Biochemist: How does a binder grip a site where acidic and basic side chains crowd around exposed aromatic rings? It has to cover the rings while compensating polar groups for the water they lose. Our target is a putative O-methyltransferase (COG4122) from unclassified Bacteroidota.

Target sequence: MRKLTLINPEIEKYAEEHCSWSEDSIAQSVRRDTDASLNYADMLSGDQVTGLLRMLMLAKSAKQVVEVGLFTGYATNAMLSALPPDGQLTALEMNQRYLDLAVKNLQTHPRYNLLQIVPGNARETIKSLPENLDLVFLDADKEYYPQYYQEIIPRLTTGGFLVIDNVFWYGGILSEDKDRKSQAIHTLNETIRNDERVESVMLTIRDGLTVVRKLR

Starting minibinder, 70 residues: SALIDRLADVDHTININMRYKYAYEFIKKHGIDSGYTDDELSEIIATYKPIRDVLYKEKDKLRAEIAALQ

Predicted structure:
């Protein structure tokens, strides 16, 4: 079945082609290995999401950055490229198969030394994250998005960002018969809307992206 | 470990199942020309939940097994 999108595919392609950040040789290798080994290349974030992550990091001068759900390192590559020399990117990932592919490709990145991979169940490892995080990218198991949010927000510095991928869940947030993941995402979307600690914007790019900014 | 890899594969299969189900719901709701009648779309949509229910049971079982080893 052809992939159904809510945005004209030609307009979406035009937008991706006009991002100044595009896939470098490492990103292309990540895509190739992800498709060859896992057949999951459609899970990769793309140039719009990674370009926005880079822009937020640069505008914030983000030094303490976290990725929840490293997968095979596609967004990791883009975020490393925006990290200052004294920054750190901490990436949480449980699956060793994904980590092996990610390390294989990322180890040649000029800023690989700024990456700290934390293996293990992210629901547990997230509790060990430091305070005063500048930016967190959430792209892990959607079923636990509300729990991740509750751990992340208190750890953000004032003016820090939480960027949440897949907030539409293929349109499941509109379904009258939501599965566990769509219900969890919808619950989080409602939580964010009512959270006085933050301001937020939901963007209609890819499968939906929410940018949350910590106020206090 | 083999359990963590199996959990990831089950979880990905759930995601694909949901993606197709929601796509067919969208097609049906908006009357998009798919080559299927409304009744055929309803039948297709109905096939996804039983499959996903089995996958979620396996996900829960694998998660419990992994937790017991930690």
């Amino acid at each position: 079945m052809r992939k159904l999108t809510l945005i004209n595919p030609e307009i979406e392609k035009y937008a991706e082609e006009h991002c100044s950040w595009s896939e470098d040789s490492i990103a292309q290798s990540v895509r190739r290995d992800t498709d060859a080994s896992l057949n999951y290349a459609d899970m990769l974030s793309g140039d719009q999401v990674t370009g926005l992550l880079r822009m937020l990091m640069l505008a914030k001068s983000a030094k303490q950055v976290v990725e929840v759900g490293l997968f095979t390192g596609y967004a990791t590559n883009a975020m490393l490229s925006a990290l200052p020399p004294d920054g750190q990117l901490t990436a949480l990932e449980m699956n060793q198969r994904y980590l092996d592919l990610a390390v294989k490709n990322l180890q040649t990145h000029p800023r690989y030394n700024l990456l700290q991979i934390v293996p293990g169940n992210a629901r547990e490892t997230i509790k060990s994250l430091p305070e005063n995080l500048d930016l967190v990218f959430l792209d892990a198991d959607k079923e636990y998005y509300p729990q991740y949010y509750q751990e992340i927000i208190p750890r953000l510095t004032t003016g820090g960002f939480l960027v949440i991928d897949n907030v539409f869940w293929y349109g499941g947030i509109l379904s009258e018969d939501k599965d566990r993941k769509s219900q969890a995402i919808h619950t989080l979307n409602e939580t964010i809307r009512n959270d006085e600690r933050v301001e937020s914007v939901m963007l209609t790019i890819r499968d939906g992206l929410t940018v949350v900014r910590k106020l206090r | 470990s083999a359990l963590i890899d199996r959990l990831a594969d089950v979880d990905h299969t759930i995601n694909i199942n949901m993606r197709y189900k929601y796509a067919y719901e969208f097609i049906k709701k908006h009357g998009i020309d798919s080559g299927y009648t409304d009744d055929e779309l309803s039948e297709i949509i109905a096939t996804y939940k039983p499959i996903r229910d089995v996958l979620y049971k396996e996900k829960d079982k694998l998660r419990a097994e992994i937790a017991a080893l930690q």

Structural biologist: Every structure and binding effect here is a computed estimate, not a measurement. Each mutant changes the current lead, our best binder so far.

Biochemist: What does p.Asn15Arg do in the first helix?

Structural biologist: Predicted affinity decreases sharply. Asn15 lies against target Trp169 and hydrogen-bonds to target Lys181, whereas the mutant cannot be placed reliably. A long cation probably fits poorly beside that lysine.

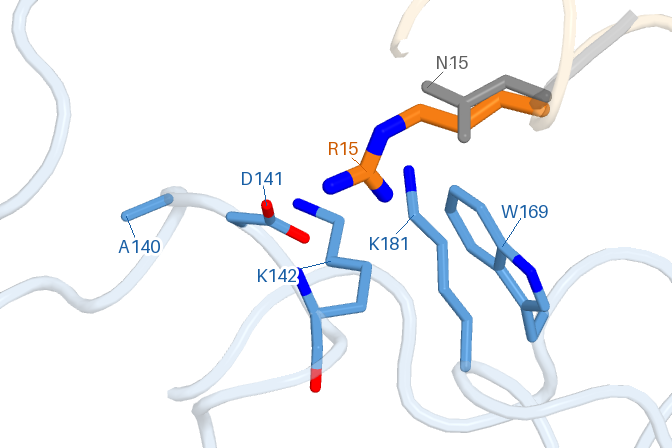
p.Asn15Arg overlaid on the lead's pose near target Trp169 and Lys181, with the old side chain gray, the new orange and target residues blue. Each close-up shows one of several predicted models, with close polar atoms joined by dashes; the discussion ignores those that don't recur across predictions.

Biochemist: And p.Asp11Glu/p.Tyr20Trp/p.Ile27Val?

Structural biologist: It ranks worse. Glu11 keeps the salt bridge to target Lys181, but Trp20 only grazes target Met1, and the shorter Val27 loses target Leu4. Binder Arg63 also gives up its bonds to target Glu143 and Tyr144.

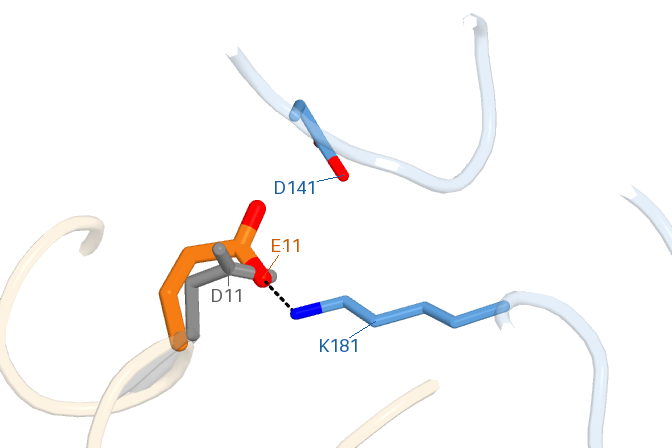
p.Asp11Glu beside target Asp141 and Lys181.

Biochemist: What about p.Glu25Pro/p.Phe26Tyr/p.Leu69Ala?

Structural biologist: Predicted affinity increases, making this the current lead. Tyr26 rests on target Leu6, which phenylalanine only brushed. Pro25 loses a hydrogen bond to target Ser175, and position 69 has no steady partner either way. Improved packing may outweigh the lost bond, but no change is tested alone.

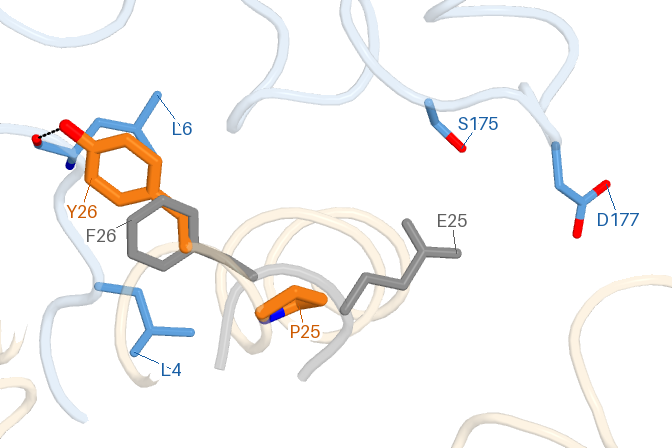
p.Phe26Tyr and p.Glu25Pro with target Leu6 and Ser175.

Biochemist: How does p.Asp5Arg/p.Ala8Leu/p.Tyr56Asp fare?

Structural biologist: It ranks far worse, with no dependable bound arrangement. In the lead, Asp5 pairs with target Arg97, Ala8 touches target Tyr98, and Tyr56, on the second helix, hydrogen-bonds to target Asp179. Both new charges could meet repulsion, and leucine may crowd the target's ring.

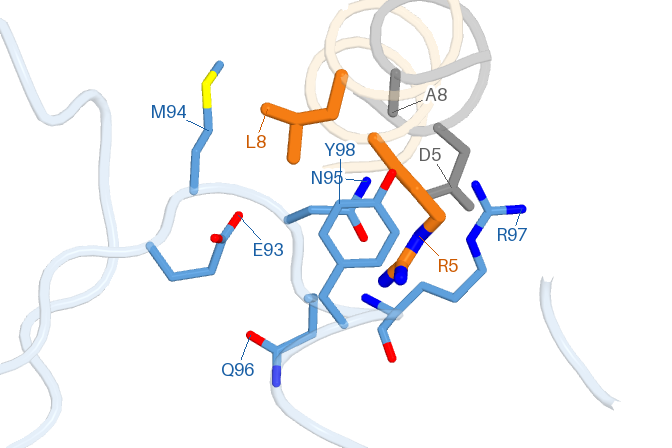
p.Ala8Leu and p.Asp5Arg overlaid on the lead's pose near target Arg97 and Tyr98.

Biochemist: And p.Asp9Met/p.Asp11Thr/p.Ile27Tyr?

Structural biologist: That is predicted to be severely damaging, and its placement is uncertain. It removes the aspartates that pair with target Arg97 and Lys181 and enlarges the residue against target Leu4. Any of these could contribute.

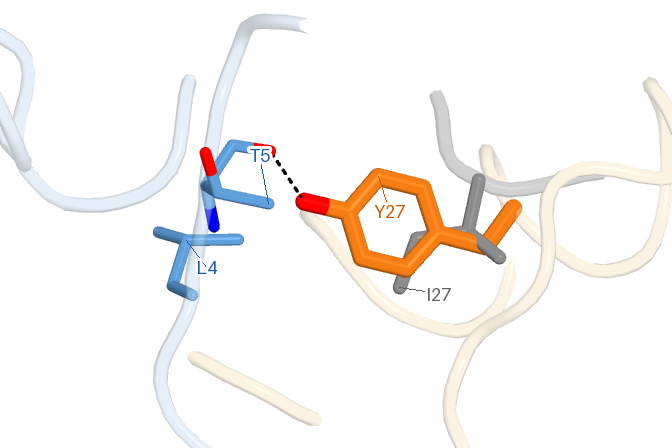
p.Ile27Tyr near target Leu4 and Thr5.

Biochemist: What happens with p.Asp60Trp, in the second helix?

Structural biologist: Predicted affinity decreases greatly. Tryptophan lies against target Arg180, but aspartate's salt bridge to it disappears, along with some first-helix packing. Surface contact apparently cannot replace the charge pair.

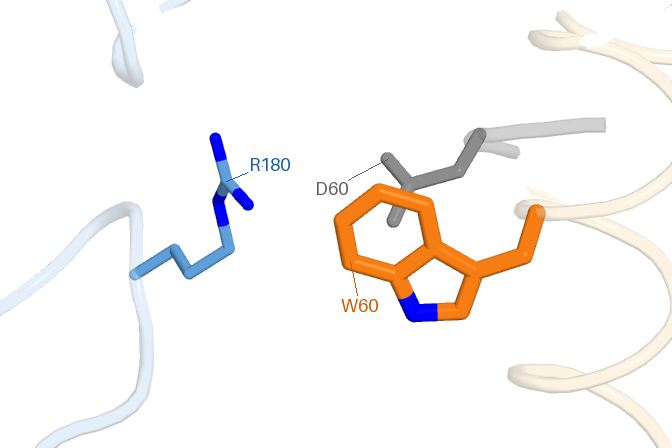
p.Asp60Trp beside target Arg180.

Biochemist: And p.Ala8Ser/p.Tyr56Leu/p.Asp60Met?

Structural biologist: This ranks far worse and yields no convincing complex. Leucine and methionine cannot reproduce the polar bonds to target Asp179 and Arg180, while serine puts a hydroxyl where alanine met target Tyr98.

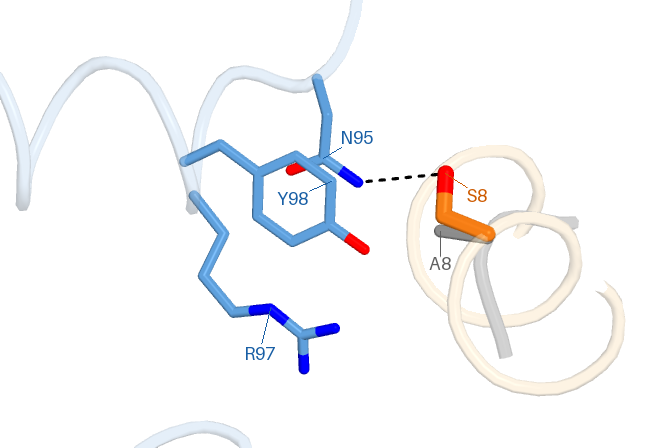
p.Ala8Ser near target Asn95, Arg97 and Tyr98.

Biochemist: What of p.Ala23Ser/p.Tyr26Lys/p.Asp60Ala?

Structural biologist: It is predicted to be very damaging, with no trustworthy geometry. In the lead, Ala23 shares a backbone hydrogen bond with target Tyr170, and Tyr26 covers target Leu6. Disturbing that patch may compound the loss of the acid facing target Arg180.

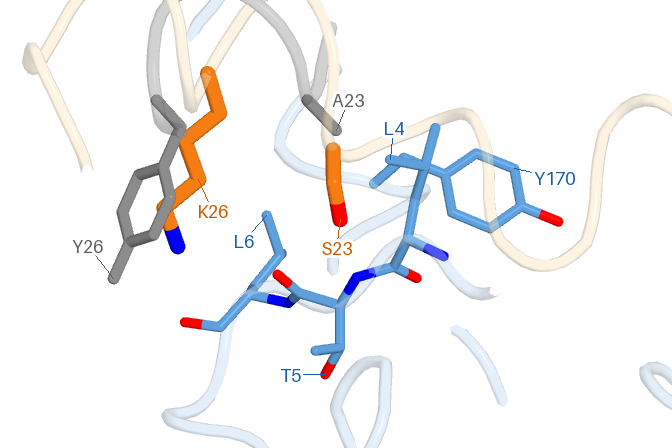
p.Ala23Ser and p.Tyr26Lys overlaid on the lead's pose near target Leu6 and Tyr170.

Biochemist: How about p.His12Phe/p.Tyr36His/p.Tyr56Met?

Structural biologist: Predicted affinity decreases steeply. Phe12 keeps histidine's partners, target Tyr40 and Met43, and adds target Phe71 and Tyr98. However, His36 in the binder's loop loses target Arg2 and Leu4, and Met56 loses target Asp179, Arg180 and Lys181. Those losses plausibly dominate.

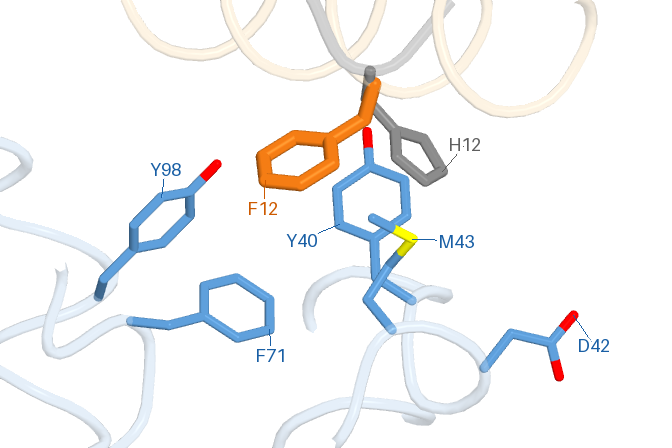
p.His12Phe among target Tyr40, Met43, Phe71 and Tyr98.

Biochemist: And p.Asp9Ala/p.Arg19Lys/p.Glu40Phe?

Structural biologist: The mutant ranks worse. Lys19 preserves the salt bridge to target Asp42, but Ala9 forfeits bonds to target Tyr40 and Arg97, and Phe40 loses the pairing with target Arg2. The missing acids are the likelier cause.

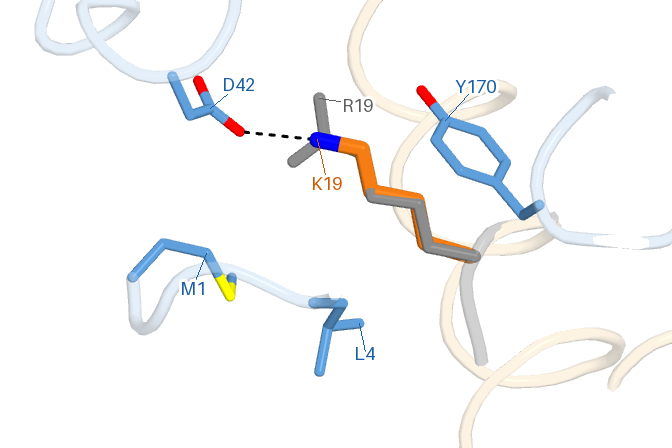
p.Arg19Lys with target Leu4, Asp42 and Tyr170.

Biochemist: What does p.Met18Ala/p.Arg19Lys/p.Tyr26Phe do?

Structural biologist: It is predicted to be advantageous and becomes the current lead. Ala18 still touches target Trp169 and Tyr170 but leaves target Asp179. Lys19 keeps target Asp42, and the restored Phe26 keeps target Leu6. Binder Arg52 now engages target Asp177 and Asp179, perhaps using room that methionine vacates, though the credit cannot be divided.

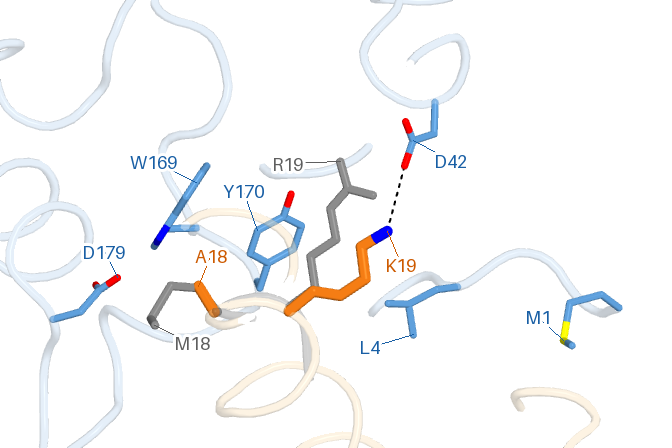
p.Arg19Lys and p.Met18Ala near target Asp42, Trp169, Tyr170 and Asp179.

Biochemist: And p.Tyr22Met, in the first helix?

Structural biologist: Predicted affinity decreases dramatically. Tyr22 nestles against target Tyr170, Gly172 and Ser175 and hydrogen-bonds to the backbone of target Asp177 and Asp179. Methionine merely skims target Gly172. This niche seems to need a rigid ring with a polar tip.

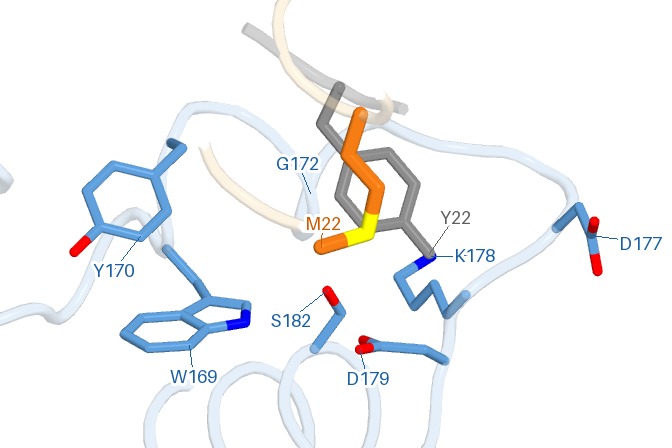
p.Tyr22Met among target Tyr170, Gly172, Asp177 and Asp179.

Biochemist: What about p.Phe26Glu/p.Tyr56His/p.Asp60Asn?

Structural biologist: It ranks far worse. None of the new residues holds a steady contact, so packing against target Leu6 and bonds to target Asp179 and Arg180 go together. Asparagine nearly matches aspartate in shape, suggesting that charge matters at binder position 60.

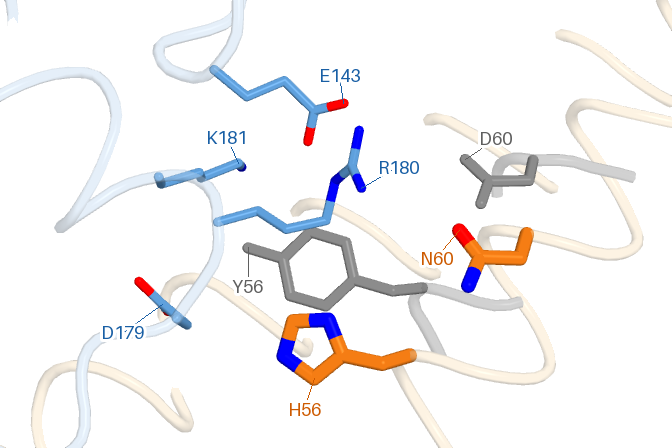
p.Tyr56His and p.Asp60Asn near target Asp179, Arg180 and Lys181.

Biochemist: And p.Tyr22Asn/p.Ala23Trp/p.Glu40Asp?

Structural biologist: The combination is predicted to be highly damaging. Asn22 bonds to the target backbone at Trp169 instead of Asp177 and Asp179. Trp23 lies along target Leu4 to Leu6 but loses the backbone bond to target Tyr170. Asp40 drops target Arg2, possibly for lack of reach.

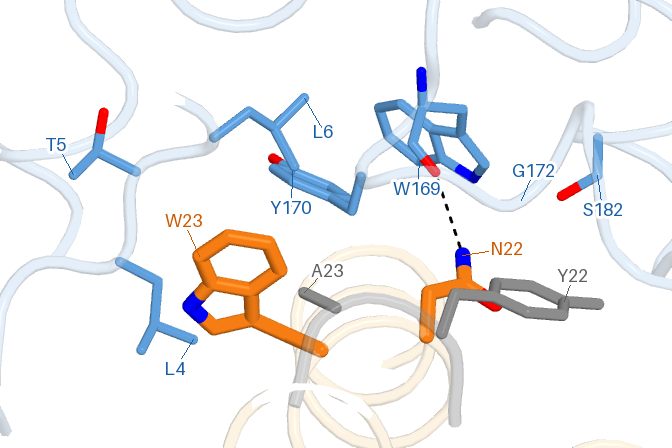
p.Tyr22Asn and p.Ala23Trp with target Leu4, Leu6, Trp169 and Tyr170.

Biochemist: How does p.Tyr24Ile/p.Arg52Tyr/p.Lys59Arg compare?

Structural biologist: Predicted affinity decreases. Ile24 retains target Leu4, but Tyr52 trades the salt bridge with target Asp177 for a hydrogen bond to target Asp179. Lys59 bridges target Asp141 and Glu143, whereas arginine keeps only the latter and approaches target Arg180, probably a poorer charge balance.

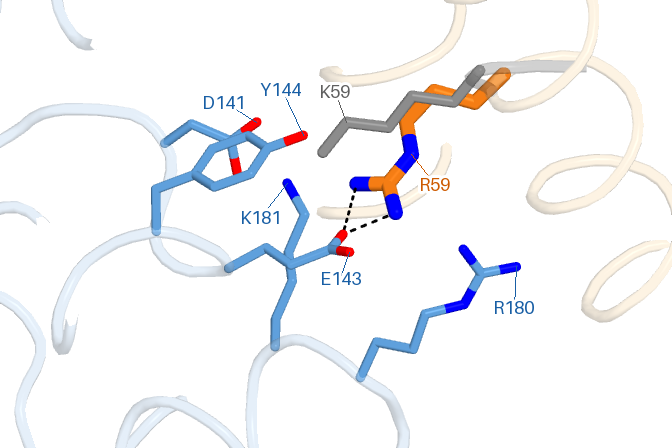
p.Lys59Arg among target Asp141, Glu143, Arg180 and Lys181.

Biochemist: And p.Ala23Asp/p.Glu40Leu/p.Asp60Glu?

Structural biologist: That ranks far worse, although Glu60 maintains the bridge to target Arg180. Asp23 loses alanine's close fit against target Leu4 and Tyr170, and Leu40 releases target Arg2. A carboxylate is probably costly on that hydrophobic patch.

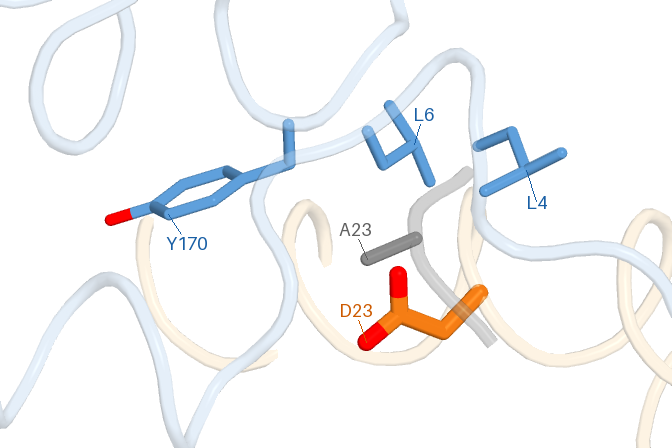
p.Ala23Asp near target Leu4, Leu6 and Tyr170.

Biochemist: What does p.Asp60His do?

Structural biologist: It is predicted to be damaging. Histidine replaces a like-charge encounter with target Glu143 by a hydrogen bond, but touches target Arg180 without a salt bridge. The exchange seems to repay only part of the loss.

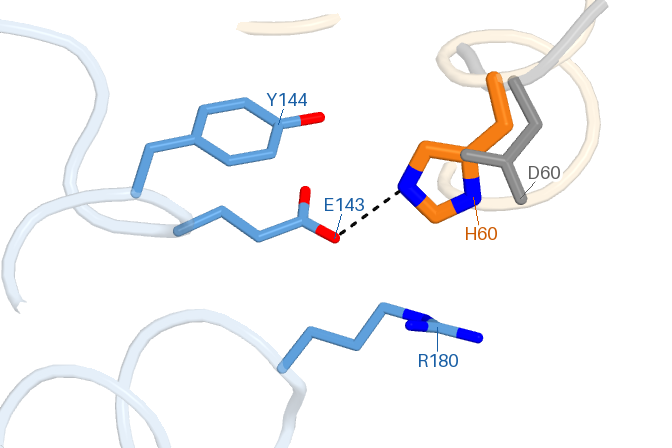
p.Asp60His beside target Glu143 and Arg180.

Biochemist: And p.Pro25Glu?

Structural biologist: It ranks better and becomes the current lead. Where proline had no steady partner, the restored glutamate hydrogen-bonds to target Ser175, and it should suit a helix better too. Binder Tyr22 gains bonds to target Asp179 and Ser182, although binder Asp9 loses its bridge to target Arg97. Proline may simply have been a passenger in the earlier improvement.

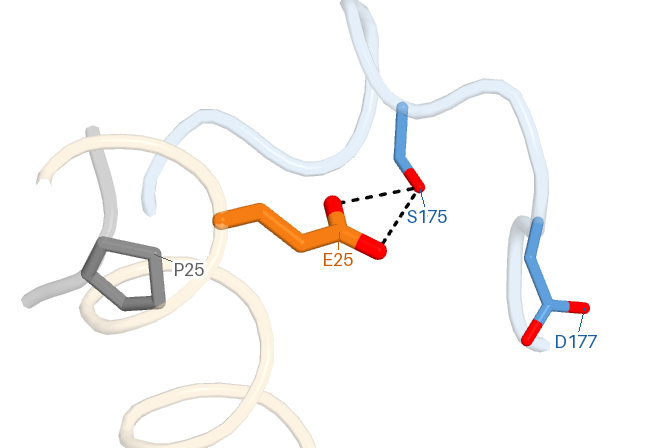
p.Pro25Glu near target Ser175 and Asp177.

Biochemist: Which design is best overall?

Structural biologist: This last one, which ranks far better than the start and has a confidently predicted interface. With positions 25 and 26 restored, its net changes are p.Met18Ala/p.Arg19Lys/p.Leu69Ala. The contacts offer no explanation for any effect of Ala69.

Final sequence: SALIDRLADVDHTININAKYKYAYEFIKKHGIDSGYTDDELSEIIATYKPIRDVLYKEKDKLRAEIAAAQ

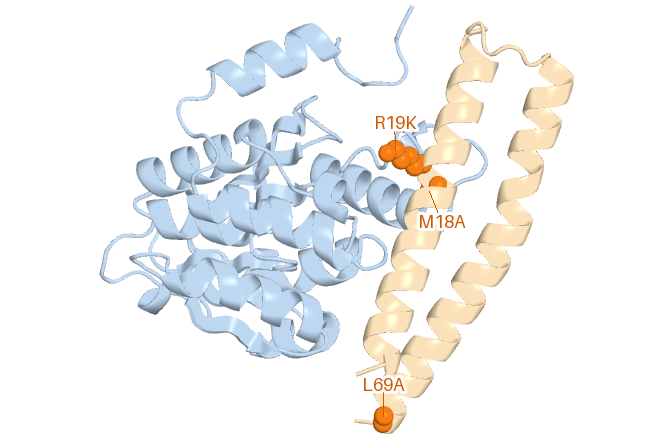
The final complex, with the target pale blue, the binder pale orange and side chains differing from the start as orange spheres.

Biochemist: So what does this target want from a binder?

Structural biologist: The predictions favor gripping the target stretch from Trp169 to Ser182 with both helices. On the first, that means a compact amide at 15, a tyrosine at 22 for packing and hydrogen bonding, and glutamate over proline at 25. On the second, they favor aspartate at 60, facing target Arg180. Single changes support each of these.

Combined changes suggest, less directly, alanines at 18 and 23, lysine at 19, an aromatic ring at 26 and tyrosine at 56. They also favor keeping binder Arg52 and Lys59 opposite the target's acids, and retaining the binder's acids at 9, 11 and 40.

The predictions argue against a long cation at 15, bulk or charge at 23, replacing the tyrosines at 22 and 56, and trading salt bridges for hydrophobic contact.